The target is an XRE family transcriptional regulator from Phyllobacteriaceae: MSRASSVKMPENGGKSRKMPVDFTLFALFLEARRIHRGKSPTRVAREADVEVDAVFRAARGRDPGADEFLALCAWIGEEPALFFRKEVRHGQARCL

The starting design is an 88-residue minibinder: SIKKAAKELLKLMIETRYRLLEKLKKLIKKGEGDEETEKKIKKLIKKLLQLRKIIAAFEAEFDDDDDDDDEDIEAAKKYKKIFKEIIQ

The site on the target is largely helical. It offers a hydrophobic surface that includes L25, L28, F29, A32, I35 and L82, along with polar and charged residues such as E31, H36, E78, K86 and R89. The binder meets it with its first two helices. All structures and binding effects below are computed, and only experiments could confirm them. Each mutant is made from the working design, the best one so far, and every change is to a binder residue.

## Mutant 1: L21M and L48V

L21, in helix 1, rests against target L28 and F29, and L48, in helix 2, also meets target L28. Set against the working design, the mutant is predicted to bind far more weakly. It cannot be placed reliably on the target. A more flexible methionine and a shorter valine may together loosen the fit around target L28, though their effects cannot be separated.

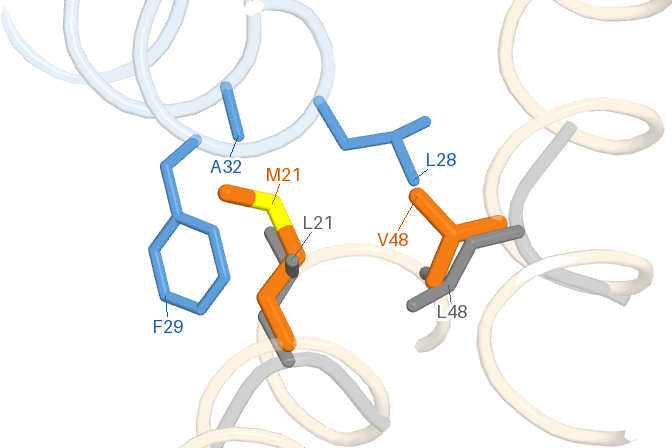
L21M and L48V, laid onto the earlier pose by target L28, F29 and A32, with old side chains gray, new ones orange and target residues blue. In every panel, a dashed line is a polar contact in that particular model; the text counts only contacts that most of the models share.

## Mutant 2: E35K and R52N

Both positions lie in helix 2. E35 has no lasting contact with the target, whereas R52 hydrogen-bonds to the backbone of target A59. The binder bearing these changes greatly underperforms the working design in the prediction. K35 stays off the interface, and N52 only grazes target L28. The likelier cause is that asparagine is too short to make arginine's hydrogen bond.

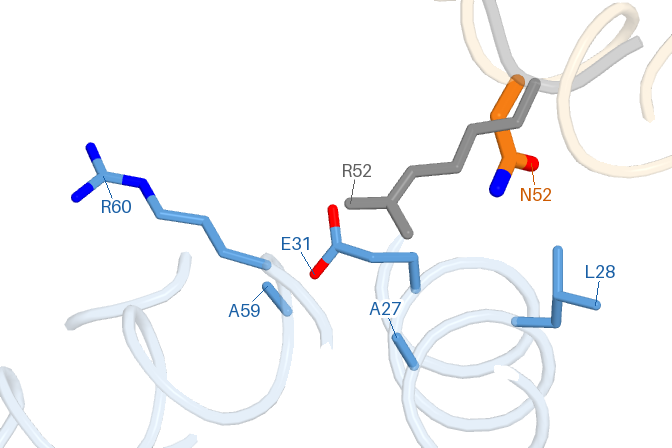
R52N near target L28, E31 and A59.

## Mutant 3: I28A

Binder I28, in helix 1, lies against target L25, L82 and R89. The change is predicted to lower affinity sharply. No dependable bound arrangement emerges. Alanine's methyl group probably leaves empty much of the space that isoleucine fills between the target leucines.

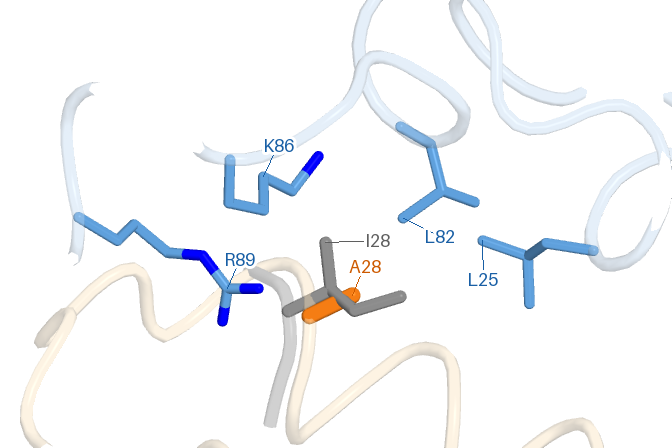
I28A beside target L25, L82 and R89.

## Mutant 4: L24F and R52W

L24, in helix 1, contacts target L25 and F29, and R52 reaches the backbone of target A59. For this mutant, modelled association is strongly disfavored relative to the working design. Its position on the target is uncertain. Two rigid aromatic groups may crowd the interface, and tryptophan is a poor substitute for arginine's long, flexible hydrogen-bond donor.

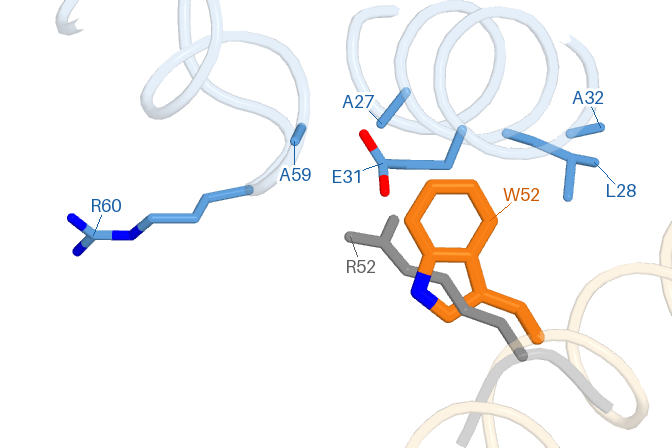
R52W among target L28, E31, A32 and A59.

## Mutant 5: Y18L and A56N

Y18, in helix 1, leans on target H36, while A56, in helix 2, makes no consistent contact. Predicted binding is superior to that of the working design, so both changes are carried forward.

L18 keeps the contact with target H36, and N56 brushes target I35. Elsewhere, R52 now lies along target E31, while binder K29 leaves target L82. The smaller leucine may let the helices settle more comfortably, but neither change can be credited alone.

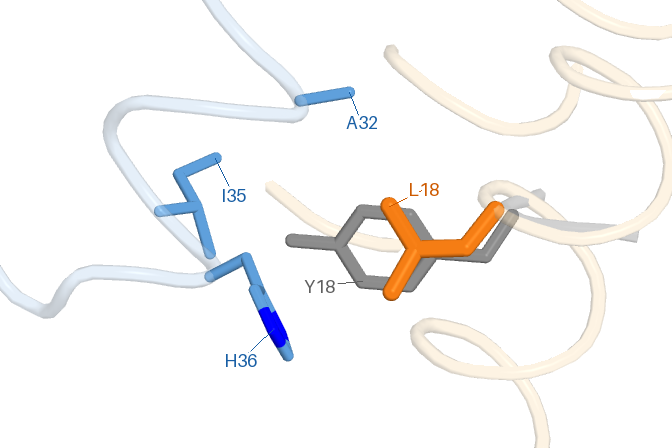
Y18L near target A32, I35 and H36.

## Mutant 6: R17I and L48I

R17, in helix 1, sits against target A32, and L48 against target L28. The mutant is computed to perform far below the working design. I17 scarcely reaches target A32, while I48 retains its partner. Binder I14 gains target I35, but L49 loses target T24. The long hydrocarbon stem of arginine may cover target A32 better than a short, branched side chain, although the altered shape at 48 could also contribute.

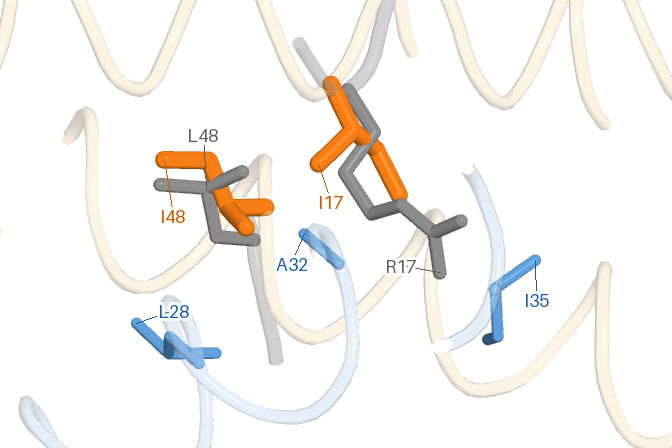
R17I and L48I facing target L28, A32 and I35.

## Mutant 7: E59L

Binder E59, in helix 2, has only a glancing contact with target I35. The change is predicted to enhance affinity, and it joins Y18L and A56N in the working design.

L59 now nestles against target I35. Helix 1 engages nearby as well, with I14 meeting target I35 and H36 and L18 adding target A32, although K25 loses target F29. A carboxylate is costly to bury against isoleucine, so leucine probably helps close a hydrophobic cluster at this end of the site.

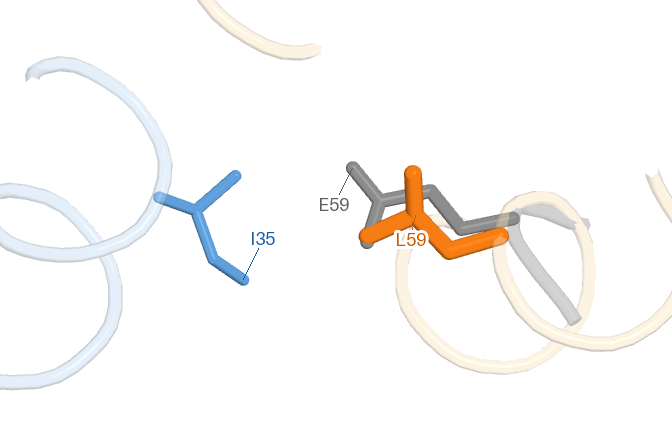
E59L beside target I35.

## Mutant 8: K25R and R52Q

K25, in helix 1, touches target L82 and forms a salt bridge with target E78. R52 runs along target E31 and bonds to the backbone of target A59. Modelled association is heavily disfavored compared with the working design. The prediction yields no trustworthy complex. Position 25 keeps its charge, so suspicion falls on the shorter, neutral glutamine at 52, but a poor fit of R25 is also possible.

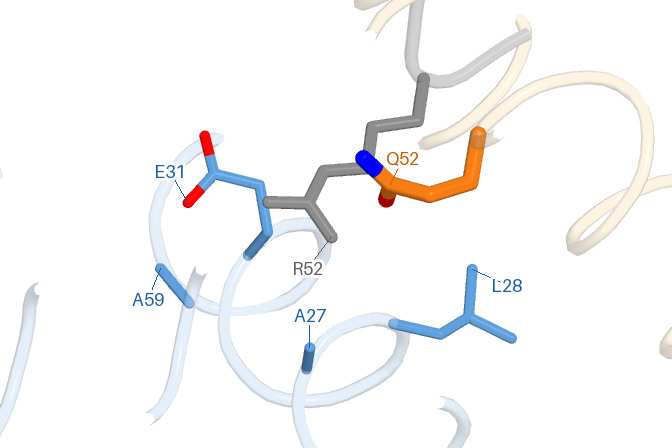
R52Q near target L28, E31 and A59.

## Mutant 9: Q50K and R52N

Q50, in helix 2, has no regular partner on the target, while R52 engages target E31 and A59. The mutant's predicted binding is far inferior to the working design's. Neither new side chain holds a contact. I14 separates from target I35 and H36, L18 leaves target A32, and binder K42 approaches the similarly charged target K86. Losing the arginine may therefore unsettle the interface well beyond its own position.

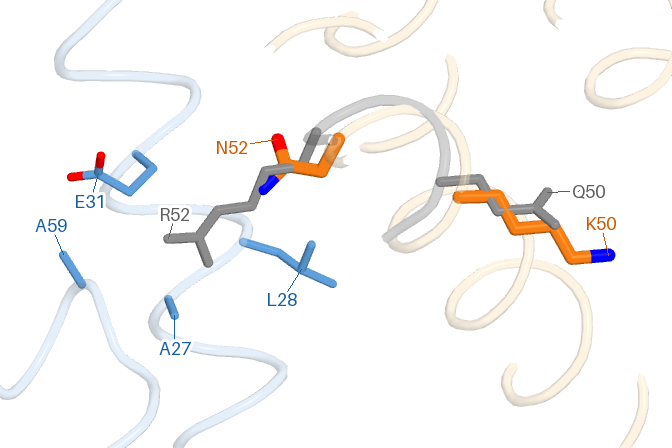
R52N, from the mutant that also carries Q50K, near target L28, E31 and A59.

## Mutant 10: R17F and I28V

R17 covers target A32, and binder I28 contacts target L25, L82 and R89. The mutant underperforms the working design in the prediction.

The binder shifts on the target. F17 touches target L28 and A32, while V28 keeps both target leucines and trades its R89 contact for a backbone hydrogen bond with target K86. Binder G31 also bonds to that lysine, but I14 loses target H36 and L59 loses target I35. Either change may drive the shift, and the new contacts apparently do not repay the disruption around target I35.

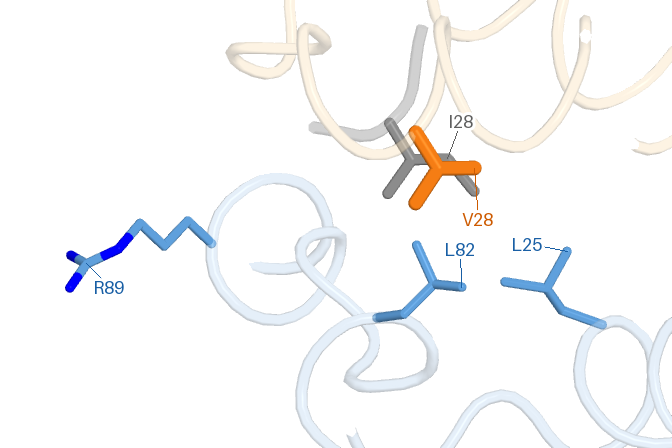
I28V beside target L25, L82 and R89.

## Mutant 11: L21V and D69G

L21 contacts target L28 and F29, whereas D69 lies in a loop with no stable contact. The pair is predicted to lower affinity greatly. The binder again moves, and V21 meets target F29 and A32 but misses L28. G69 remains uninvolved. I14 loses target H36, I28 loses target R89, and R52 loses target E31. As with the earlier methionine, the likely problem is departing from leucine's shape at 21, though neither replacement is tested alone.

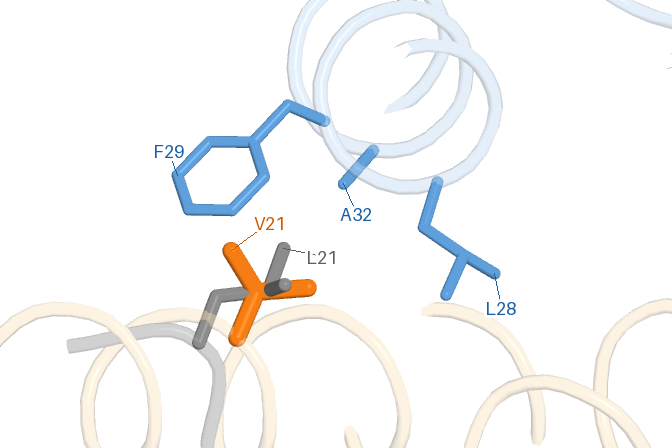
L21V facing target L28, F29 and A32.

## Mutant 12: I41W

I41, in helix 2, makes slight contact with target R89. Association of this mutant is computed to be less favorable than that of the working design. W41 lies against target K86, while binder I28 loses target R89. The bulky ring may disturb this charged edge more than its new contact is worth.

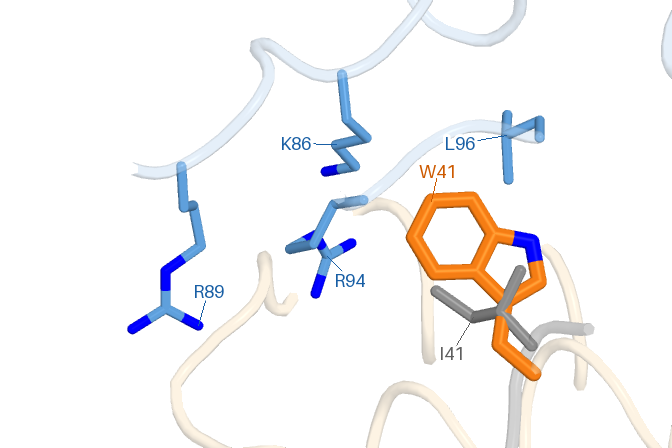
I41W near target K86 and R89.

## Mutant 13: I14A

I14, in helix 1, rests on target I35 and H36. Compared with the working design, predicted binding is much weaker. A14 no longer holds any contact, L59 loses target I35, and R52 loses target E31. Position 14 seems to need a side chain long enough to reach the target and support the neighboring contacts.

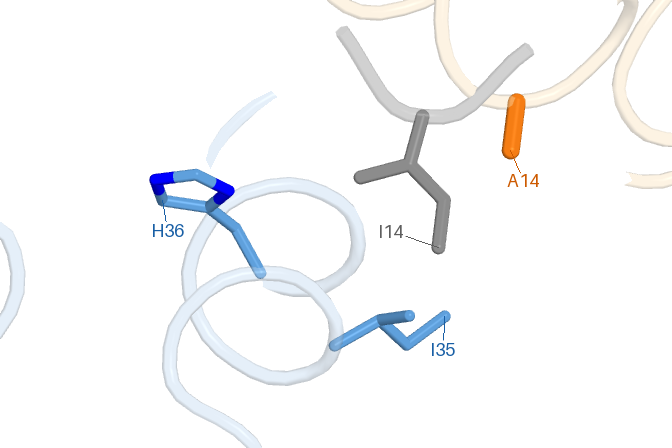
I14A opposite target I35 and H36.

## Mutant 14: R52N

Here the only residue replaced is R52, the partner of target E31 and the A59 backbone. The mutant is predicted to fall far short of the working design. N52 merely skims target L28, while L18 loses target A32 and L59 loses target I35. This change is thus sufficient for a large loss and could account for mutants 2 and 9. Arginine probably supplies both the reach for the hydrogen bond and a positive charge beside the acidic target E31.

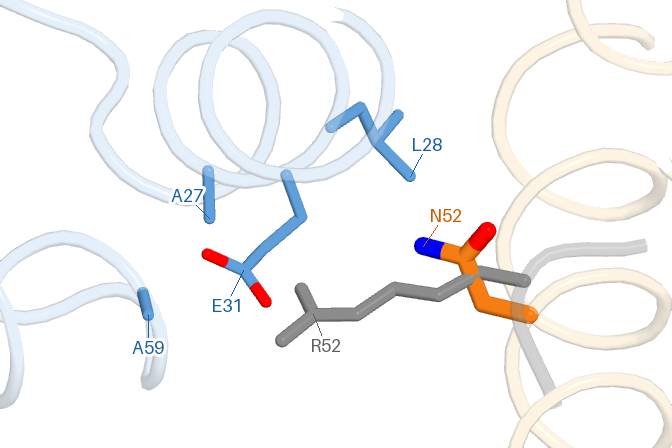
R52N alone, near target L28, E31 and A59.

## Mutant 15: K39R and L49Q

In helix 2, K39 has no persistent contact, and L49 touches target T24 and L28. The changes are predicted to preserve affinity roughly, and the working design stays as it is. R39 remains off the interface, while Q49 keeps target L28 but not T24. K25 regains target F29 as L24 loses target L25. Glutamine's methylene groups may supply enough contact at 49 while its amide stays exposed to water.

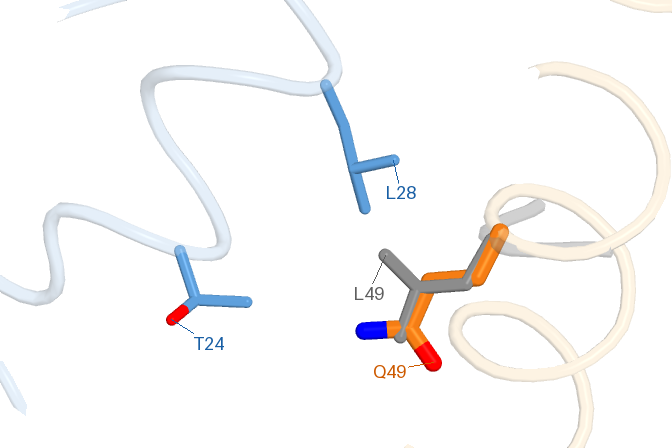
L49Q beside target T24 and L28.

## Mutant 16: K25I and R52Y

K25 pairs with target E78 and touches target L82, while R52 engages target E31 and A59. Modelled association is strongly disfavored relative to the working design. No reliable binding geometry is found. Isoleucine cannot form the salt bridge and tyrosine lacks arginine's charge, so the binder probably loses polar anchors on both helices.

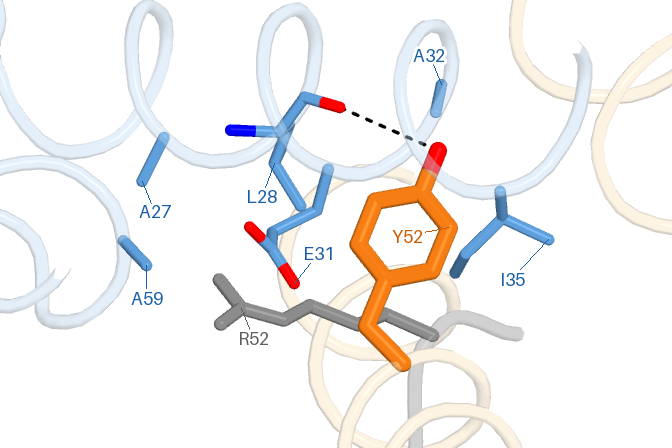
R52Y among target L28, E31, I35 and A59.

## Mutant 17: I14N and I41E

I14 contacts target I35 and H36, and I41 lightly touches target R89. Predicted binding is about the same as that of the working design, so neither change is kept.

N14 meets target A32 and I35 and hydrogen-bonds to the A32 backbone, while E41 forms a salt bridge with target K86. Binder L10 gains target I35 and R52 gains target L28, but I28 loses target L25. Unlike alanine, asparagine still reaches the target from position 14. Both changes may be neutral, or a gain from one may hide a loss from the other.

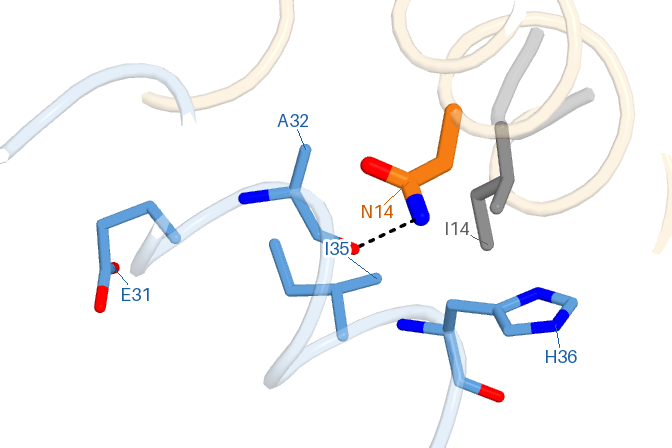
I14N near target A32, I35 and H36.

## What the target asks of a binder

The best design overall is mutant 7, which carries Y18L, A56N and E59L and is predicted to bind better than the starting design, with a confidently modelled interface: SIKKAAKELLKLMIETRLRLLEKLKKLIKKGEGDEETEKKIKKLIKKLLQLRKIINAFLAEFDDDDDDDDEDIEAAKKYKKIFKEIIQ

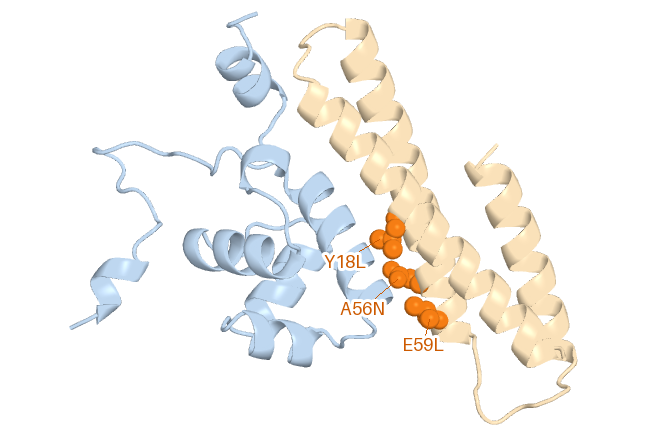
The final complex, with the target pale blue, the binder pale orange and side chains that differ from the start shown as orange spheres.

The predictions favor a closely fitted aliphatic core. Binder L21, L48 and L49 surround target L28, while L24, I28 and I45 gather around target L25. At the other end, I14, L18 and L59 cover target A32, I35 and H36, with the stem of R17 also against A32. The clearest single improvement is leucine in place of glutamate at 59.

Among polar residues, the predictions most clearly favor arginine at 52, beside target E31 and bonded to the target A59 backbone. Every mutant that replaces it fares far worse. K25 and E38 complement target E78 and R89, although neither is tested alone. Polar side chains appear tolerable at 14, 41 and 49, on the evidence of paired changes.

The predictions disfavor alanine at 14 or 28 and tryptophan at 41. Less directly, they argue against replacing R17, L21, L24 or L48. An added contact seems to help only when the existing hydrophobic fit and the R52 anchor remain largely intact.